# Designing a nanobody against a Lachnospiraceae DUF2325 protein

The target is a DUF2325 domain-containing protein from Lachnospiraceae.

Target sequence: MSVVIVGGHDRMVSQYKKICKEHKCKVKVFTQMRADFCNQIGKPDAVILFTNTVSHKMVRCAVAEAEKNDAEIIRSHTSSQAALNKILSQICA

Starting nanobody, numbered sequentially along the chain: QVQLQESGGGLVQSGGSLRLSCAASRNISSFSVLGWYRQAPGNQRELVASIYWSGSTNYVDSVKGRFTISRDIAENTVYLQMNSLNPEDTAVYYCKGSKWRYTGLVDYWGKGTQVTVSS

This is the structural model for those sequences.
Amino acid sequence: MSVVIVGGHDRMVSQYKKICKEHKCKVKVFTQMRADFCNQIGKPDAVILFTNTVSHKMVRCAVAEAEKNDAEIIRSHTSSQAALNKILSQICA
Amino acid sequence: QVQLQESGGGLVQSGGSLRLSCAASRNISSFSVLGWYRQAPGNQRELVASIYWSGSTNYVDSVKGRFTISRDIAENTVYLQMNSLNPEDTAVYYCKGSKWRYTGLVDYWGKGTQVTVSS
Repeated sequence: MSVVIVGGHDRMVSQYKKICKEHKCKVKVFTQMRADFCNQIGKPDAVILFTNTVSHKMVRCAVAEAEKNDAEIIRSHTSSQAALNKILSQICA
Repeated sequence: QVQLQESGGGLVQSGGSLRLSCAASRNISSFSVLGWYRQAPGNQRELVASIYWSGSTNYVDSVKGRFTISRDIAENTVYLQMNSLNPEDTAVYYCKGSKWRYTGLVDYWGKGTQVTVSS
């Protein structure tokens, strides 16, 4: 399974990658808006959206790309290790 | 639009077999879970079998050993092989898919196919 994480904290990127690896998931992490963000999302199986840390613009782009590519989208109000583990357990069941 | 279409229902004698198919208009690997439900007249719709994204399966006790859920990702189709049918299996069978959308987990239902098991 390939996932894209949108949001969260810069300090947590290494932990997000570690948790995804433990679930056998390939991951890209975007904690901040970049000029080519929309193009770099690609065609993941799922987009994980940490809504507590994202701009409205990042949300619109992530949702549009996920819908275009038939990816699942999971929202979380929190961006902790526990939150990510719960999401991955649900989508990788 | 996600659409699910069942086929393969019909009339069969007790002890017989049927295979139900559920064709999806979208890639079935994009669903977190796919499953079969059934509803007999006067009853609530009940789960029969589920298949998860991982390929893990789950069955209600009354069909274990008799029914098998499977999928063909290349054909975008989910199957329910039903063996050793008895009259209590008579129902409308529905295909269901569940997918995470921005608004939450969304359920998609087929229109149903009738299975009638005569004695």

All structures here are models, and the effects on binding are estimates that no experiment has tested.

## CDR1 and CDR2

The first step pairs Ser30Phe with Tyr52Met and is predicted to be very harmful. In the starting nanobody, our first incumbent, Ser30 in CDR1 hydrogen-bonds to the target's Asp70, while Tyr52 in CDR2 rests against the target's Ala93. Phenylalanine cannot make that hydrogen bond, and methionine has no ring. The variant has no reliable modeled position, and either mutation could be responsible.

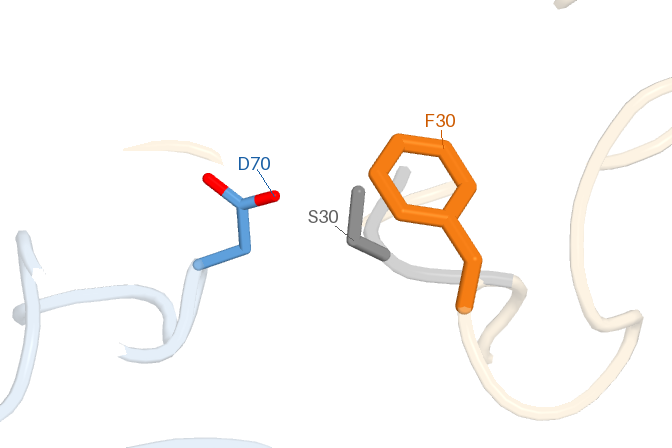
Ser30Phe beside Asp70, with the old side chain in gray, the new one in orange and target residues in blue. Dashes in these pictures mark polar contacts in a single prediction; the text counts only contacts that most of the models share.

Ser54Gly, in CDR2, is expected to hurt. Glycine keeps the backbone-to-backbone hydrogen bond with the target's Ala93 but loses the one from serine's side chain. Elsewhere, the nanobody's Ser30 loses its bond to Asp70, while Ser29 reaches Asp45, Ser32's backbone reaches Glu72 and Arg101 pairs with Asp70. These gains apparently fall short, suggesting that a hydrogen-bonding side chain is useful at position 54.

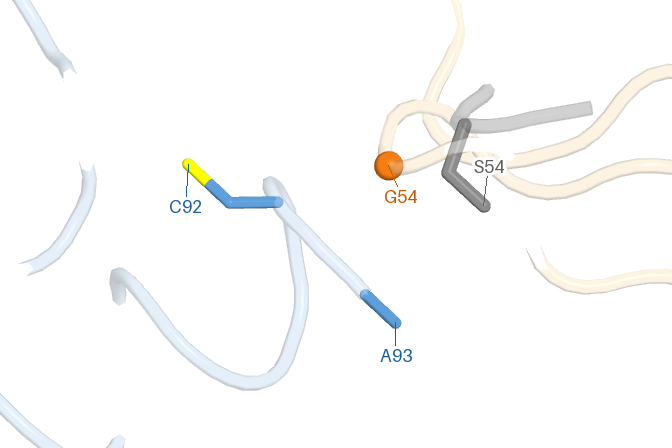
Ser54Gly near the target's Cys92 and Ala93.

Combining Arg26Phe with Ser54Gly is strongly disfavored by the calculation. Arg26 in CDR1 only grazes the target's Asp70, and the variant finds no dependable binding mode. Glycine alone cost less, so replacing a positive charge near the aspartate with a nonpolar ring may add to the damage.

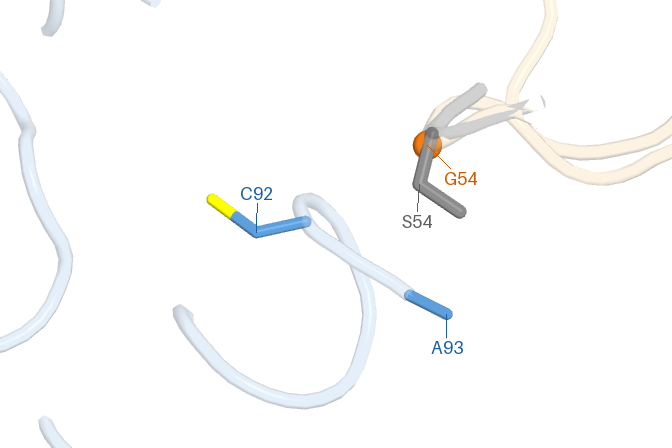
Ser54Gly overlaid on the earlier design's pose, with the target's Cys92 and Ala93.

## The strand edge and the chain end

Trp100Tyr with Tyr102Ala, both in CDR3, is predicted to diminish binding sharply. Trp100 lies against the target's Glu72 and Ile74 and pairs its backbone with Ile73, much as a neighboring β-strand would. Tyr102 covers Leu49, Val59, Val63, Ile73 and Arg75. Shrinking both side chains probably sacrifices much of this largely hydrophobic packing, and the model cannot place the variant with confidence.

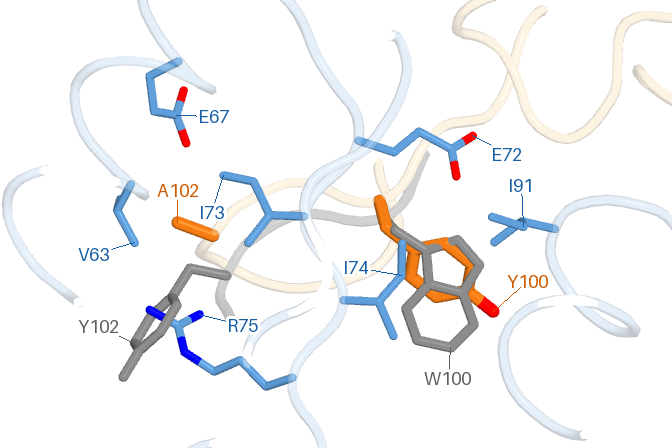
Trp100Tyr and Tyr102Ala among the target's Val63, Glu72, Ile73, Ile74 and Arg75.

Tyr52Leu by itself is expected to hurt badly. Tyrosine's contact with the target's Ala93 looks modest, yet with leucine no convincing complex forms in the model. That contact hardly explains so large an effect; the ring may also support the shape of the nanobody's loops.

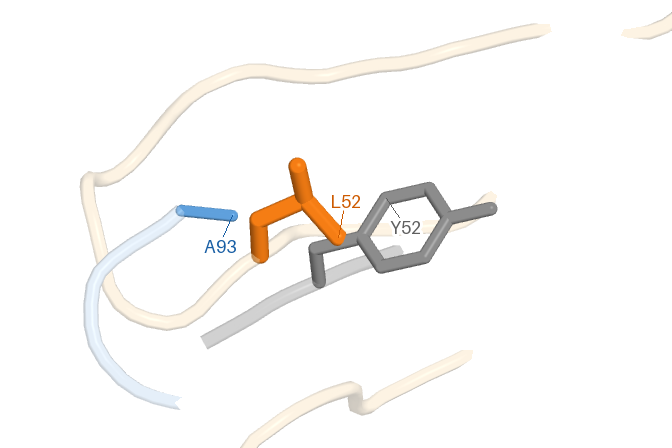
Tyr52Leu next to the target's Ala93.

The calculation heavily disfavors Phe31Leu together with Arg101Tyr. Phe31 in CDR1 just brushes the target's Glu72, whereas Arg101 in CDR3 forms a salt bridge with Glu67. Tyrosine cannot supply that charge, and leucine could alter the packing within CDR1. With the variant's placement uncertain, the two effects cannot be separated.

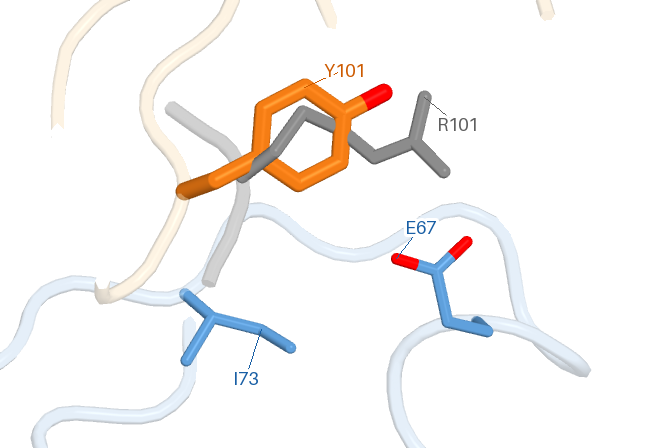
Arg101Tyr superimposed on the earlier pose, near the target's Glu67 and Ile73.

Next come Arg26Glu and Tyr52Leu, which are predicted to be very harmful. Glutamate puts a negative charge close to the target's Asp70, and leucine again removes the ring beside Ala93. No trustworthy pose emerges, but Tyr52Leu had that effect alone, so we learn little about position 26.

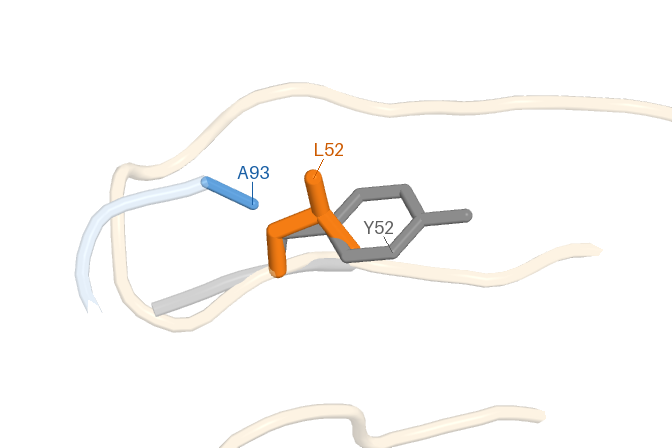
Tyr52Leu laid over the earlier pose, beside the target's Ala93.

## CDR3 and the surface around it

Lys99Trp plus Arg101Phe is predicted to weaken binding greatly. In the incumbent, Lys99 forms a salt bridge with the target's Asp70 and leans on Glu72, while Arg101 pairs with Glu67. Uncharged aromatic rings can replace neither salt bridge, a plausible reason why the variant lacks a well-defined position on this acidic surface.

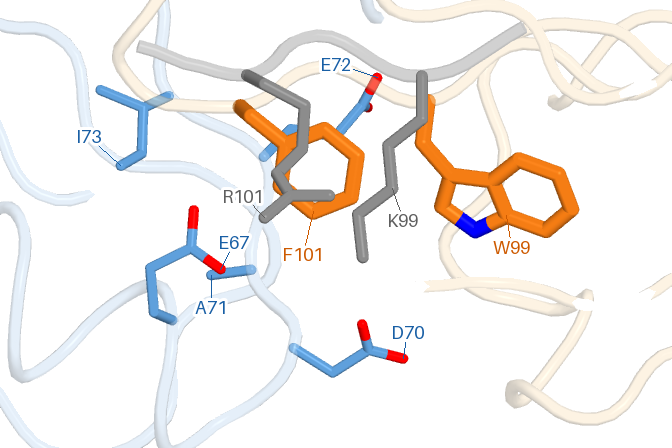
Lys99Trp and Arg101Phe overlaid on the earlier pose, with the target's Glu67, Asp70 and Glu72.

A step with Ser30Gly and Tyr102Glu is expected to do considerable harm. Glycine removes the hydroxyl that bonds to the target's Asp70. Glutamate brings a charge to the patch formed by Leu49, Val59, Val63 and Ile73, where burying it would probably be costly despite the nearby Arg75. The model yields no credible complex in which to check either idea.

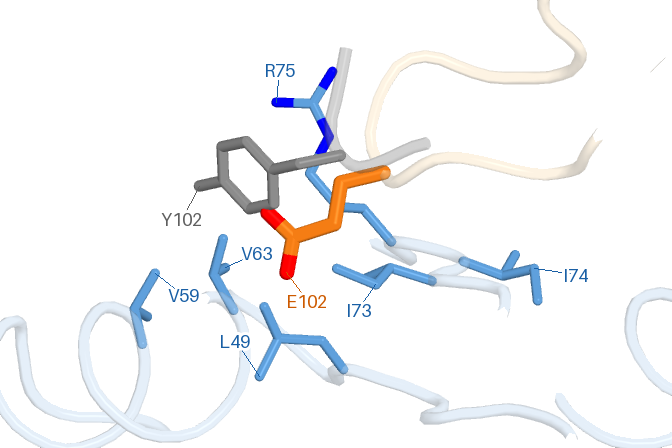
Tyr102Glu placed on the earlier pose, among the target's Leu49, Val59, Val63, Ile73 and Arg75.

Tyr52Asn with Thr103Ser is strongly disfavored, and the binding mode becomes uncertain. Thr103 in CDR3 makes only glancing contact with the target's Arg75, while asparagine replaces the ring against Ala93 with a small amide. Given the leucine result, position 52 is the likelier cause, though this pair cannot prove it.

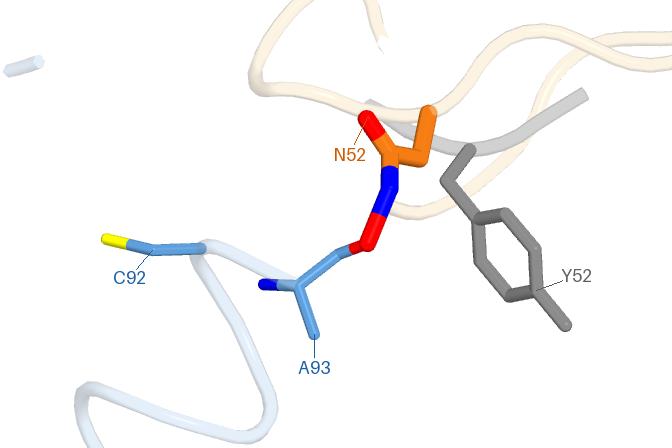
Tyr52Asn near the target's Cys92 and Ala93.

The single mutation Trp100Met is predicted to diminish binding severely. Methionine could in principle keep tryptophan's backbone hydrogen bonds to the target's Glu72 and Ile73, yet the variant cannot be positioned reliably. This suggests that the broad, rigid indole lying against Glu72 and Ile74 provides something a flexible hydrophobic chain cannot.

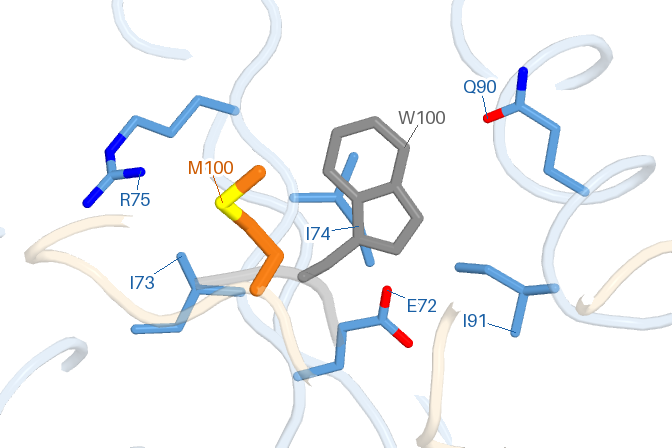
Trp100Met beside the target's Glu72, Ile73, Ile74 and Ile91.

## The acidic loops and the C-terminus

Ser30His together with Ser54Arg is predicted to boost binding, and the variant becomes the incumbent. Where Ser30 bonded to the target's Asp70, His30 hydrogen-bonds to Asp45 and to the backbone of Asp70, nestling against both. Arg54 keeps the main-chain bond with Ala93 and gives up serine's side-chain bond there, instead reaching the backbones of His23 and Cys92 and lying along Cys92 and Ala93. Both longer side chains seem to link more parts of the target, but neither can be credited alone.

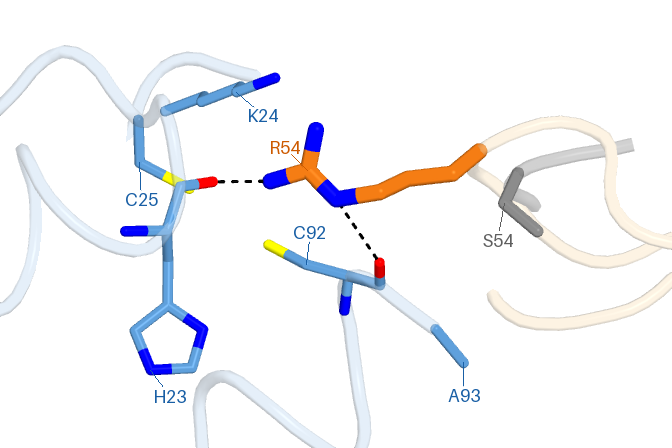
Ser54Arg with the target's His23, Lys24, Cys92 and Ala93.

On this new background, Ser32Gly with Tyr52Leu is expected to hurt substantially. Glycine deletes a CDR1 hydrogen bond to the target's Glu72, leucine removes the ring at Ala93, and no clear pose remains. Because Tyr52Leu was so damaging by itself, the value of Ser32 stays unresolved.

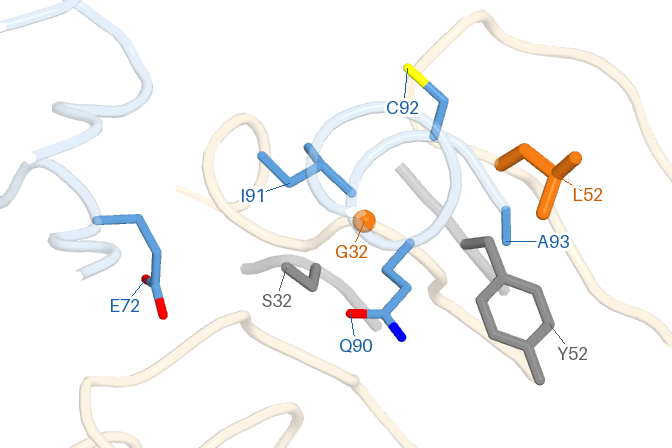
Ser32Gly and Tyr52Leu near the target's Glu72, Ile91 and Ala93.

Ser32Thr and Arg101Asn are jointly predicted to be very harmful. Threonine retains the hydroxyl that could bond to the target's Glu72 but adds a methyl group. Arg101 only skims Glu67 and Ile73 in this incumbent, so its contacts give little explanation for the loss of a reliable pose. Crowding at position 32 and the missing positive charge are both possibilities.

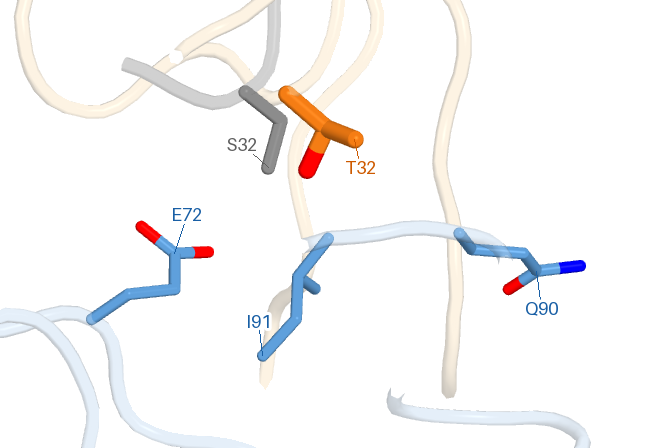
Ser32Thr beside the target's Glu72, Gln90 and Ile91.

Trp53Thr, in CDR2, is favored by the calculation and is carried forward. Tryptophan was resting against the target's Met1, whereas threonine hydrogen-bonds to the backbone of Ile91. The neighboring Arg54 also trades its bond to the Cys92 backbone for one to the Lys24 backbone. A small polar residue appears to suit the exposed main chain here better than a bulky ring.

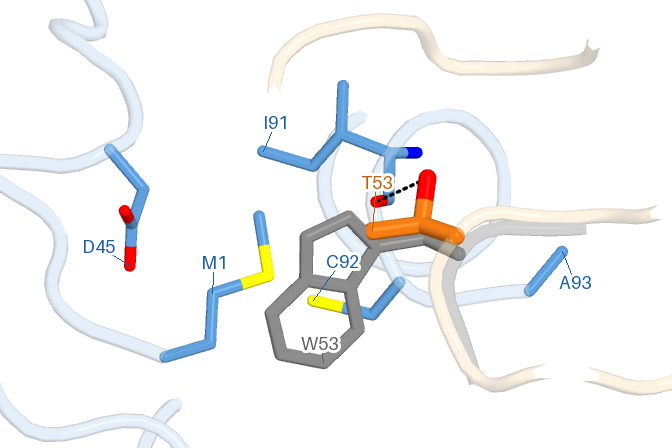
Trp53Thr among the target's Met1, Asp45, Ile91, Cys92 and Ala93.

## Around Asp70 and Arg75

His30Asn combined with Tyr102Leu is predicted to reduce binding drastically, leaving the nanobody's placement in doubt. Asparagine may be too short to span the target's Asp45 and Asp70 as histidine does. Leucine is hydrophobic but may not cover the surface from Leu49 to Arg75 that tyrosine occupies. Either could account for the result.

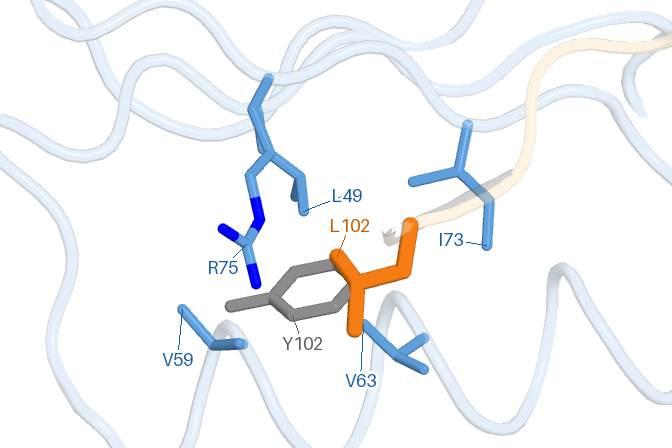
Tyr102Leu facing the target's Leu49, Val59, Val63, Ile73 and Arg75.

Arg26Asn with Thr103Val is expected to help, and both mutations are kept. Arg26 was by now lying against the target's Asp70; Asn26 keeps that contact and adds a hydrogen bond. Where Thr103 scarcely met Arg75, Val103 bonds to it through its own backbone. Valine's side chain cannot hydrogen-bond, so any contribution from it may come from favoring an extended loop shape. The gain belongs to the pair.

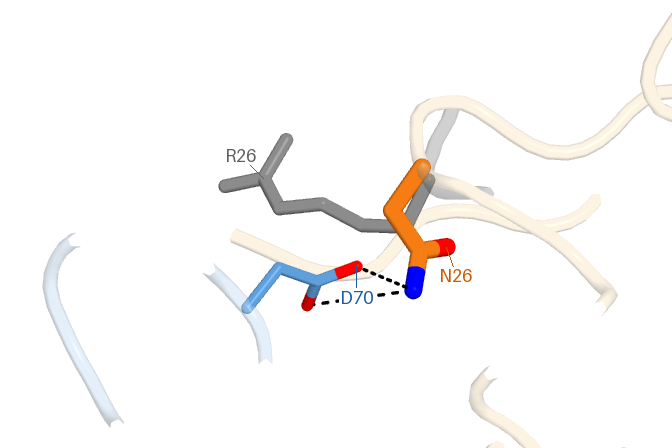
Arg26Asn next to the target's Asp70.

## What the target wants from a binder

The best design overall carries Arg26Asn, Ser30His, Trp53Thr, Ser54Arg and Thr103Val. It is strongly favored over the starting nanobody, and its interface is modeled with confidence.

Final sequence: QVQLQESGGGLVQSGGSLRLSCAASNNISHFSVLGWYRQAPGNQRELVASIYTRGSTNYVDSVKGRFTISRDIAENTVYLQMNSLNPEDTAVYYCKGSKWRYVGLVDYWGKGTQVTVSS

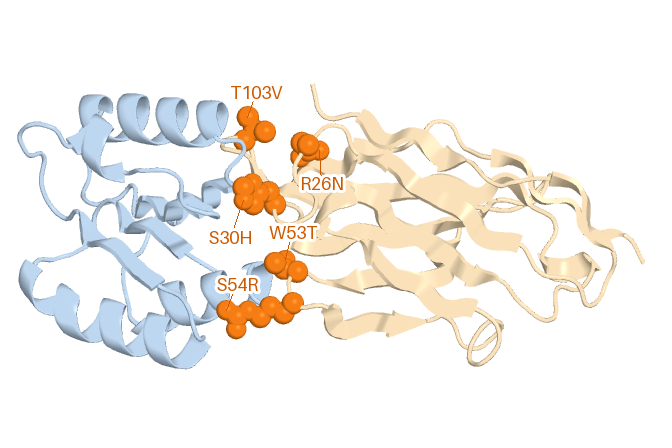
The final complex, with the target in pale blue, the nanobody in pale orange and the side chains that differ from the start as orange spheres.

The predictions favor a CDR3 that runs along the target's strand from Glu72 to Arg75, making backbone hydrogen bonds from positions 100, 102 and 103. They support large aromatic residues there: Trp100 against Glu72 and Ile74, and Tyr102 over Leu49, Val59, Val63 and Ile73. The evidence is most direct for Trp100, since Tyr102 was only ever changed alongside another residue.

The target's acidic residues appear to want positive charges and hydrogen-bond donors. In the final model, the nanobody's Lys99 and Arg101 form salt bridges with Asp70 and Glu67, Asn26 bonds to Asp70, His30 spans Asp45 and Asp70, and Ser32 bonds to Glu72. Near the target's C-terminus, the calculation favors keeping Tyr52 and offering polar side chains to exposed backbone, with a small threonine at 53 and a long arginine at 54.

The clearest things to avoid are leucine at 52, methionine at 100 and glycine at 54, each predicted to be harmful on its own. The paired mutations also argue, less directly, against shrinking Tyr102, removing CDR3's positive charges or placing nonpolar rings beside Asp70.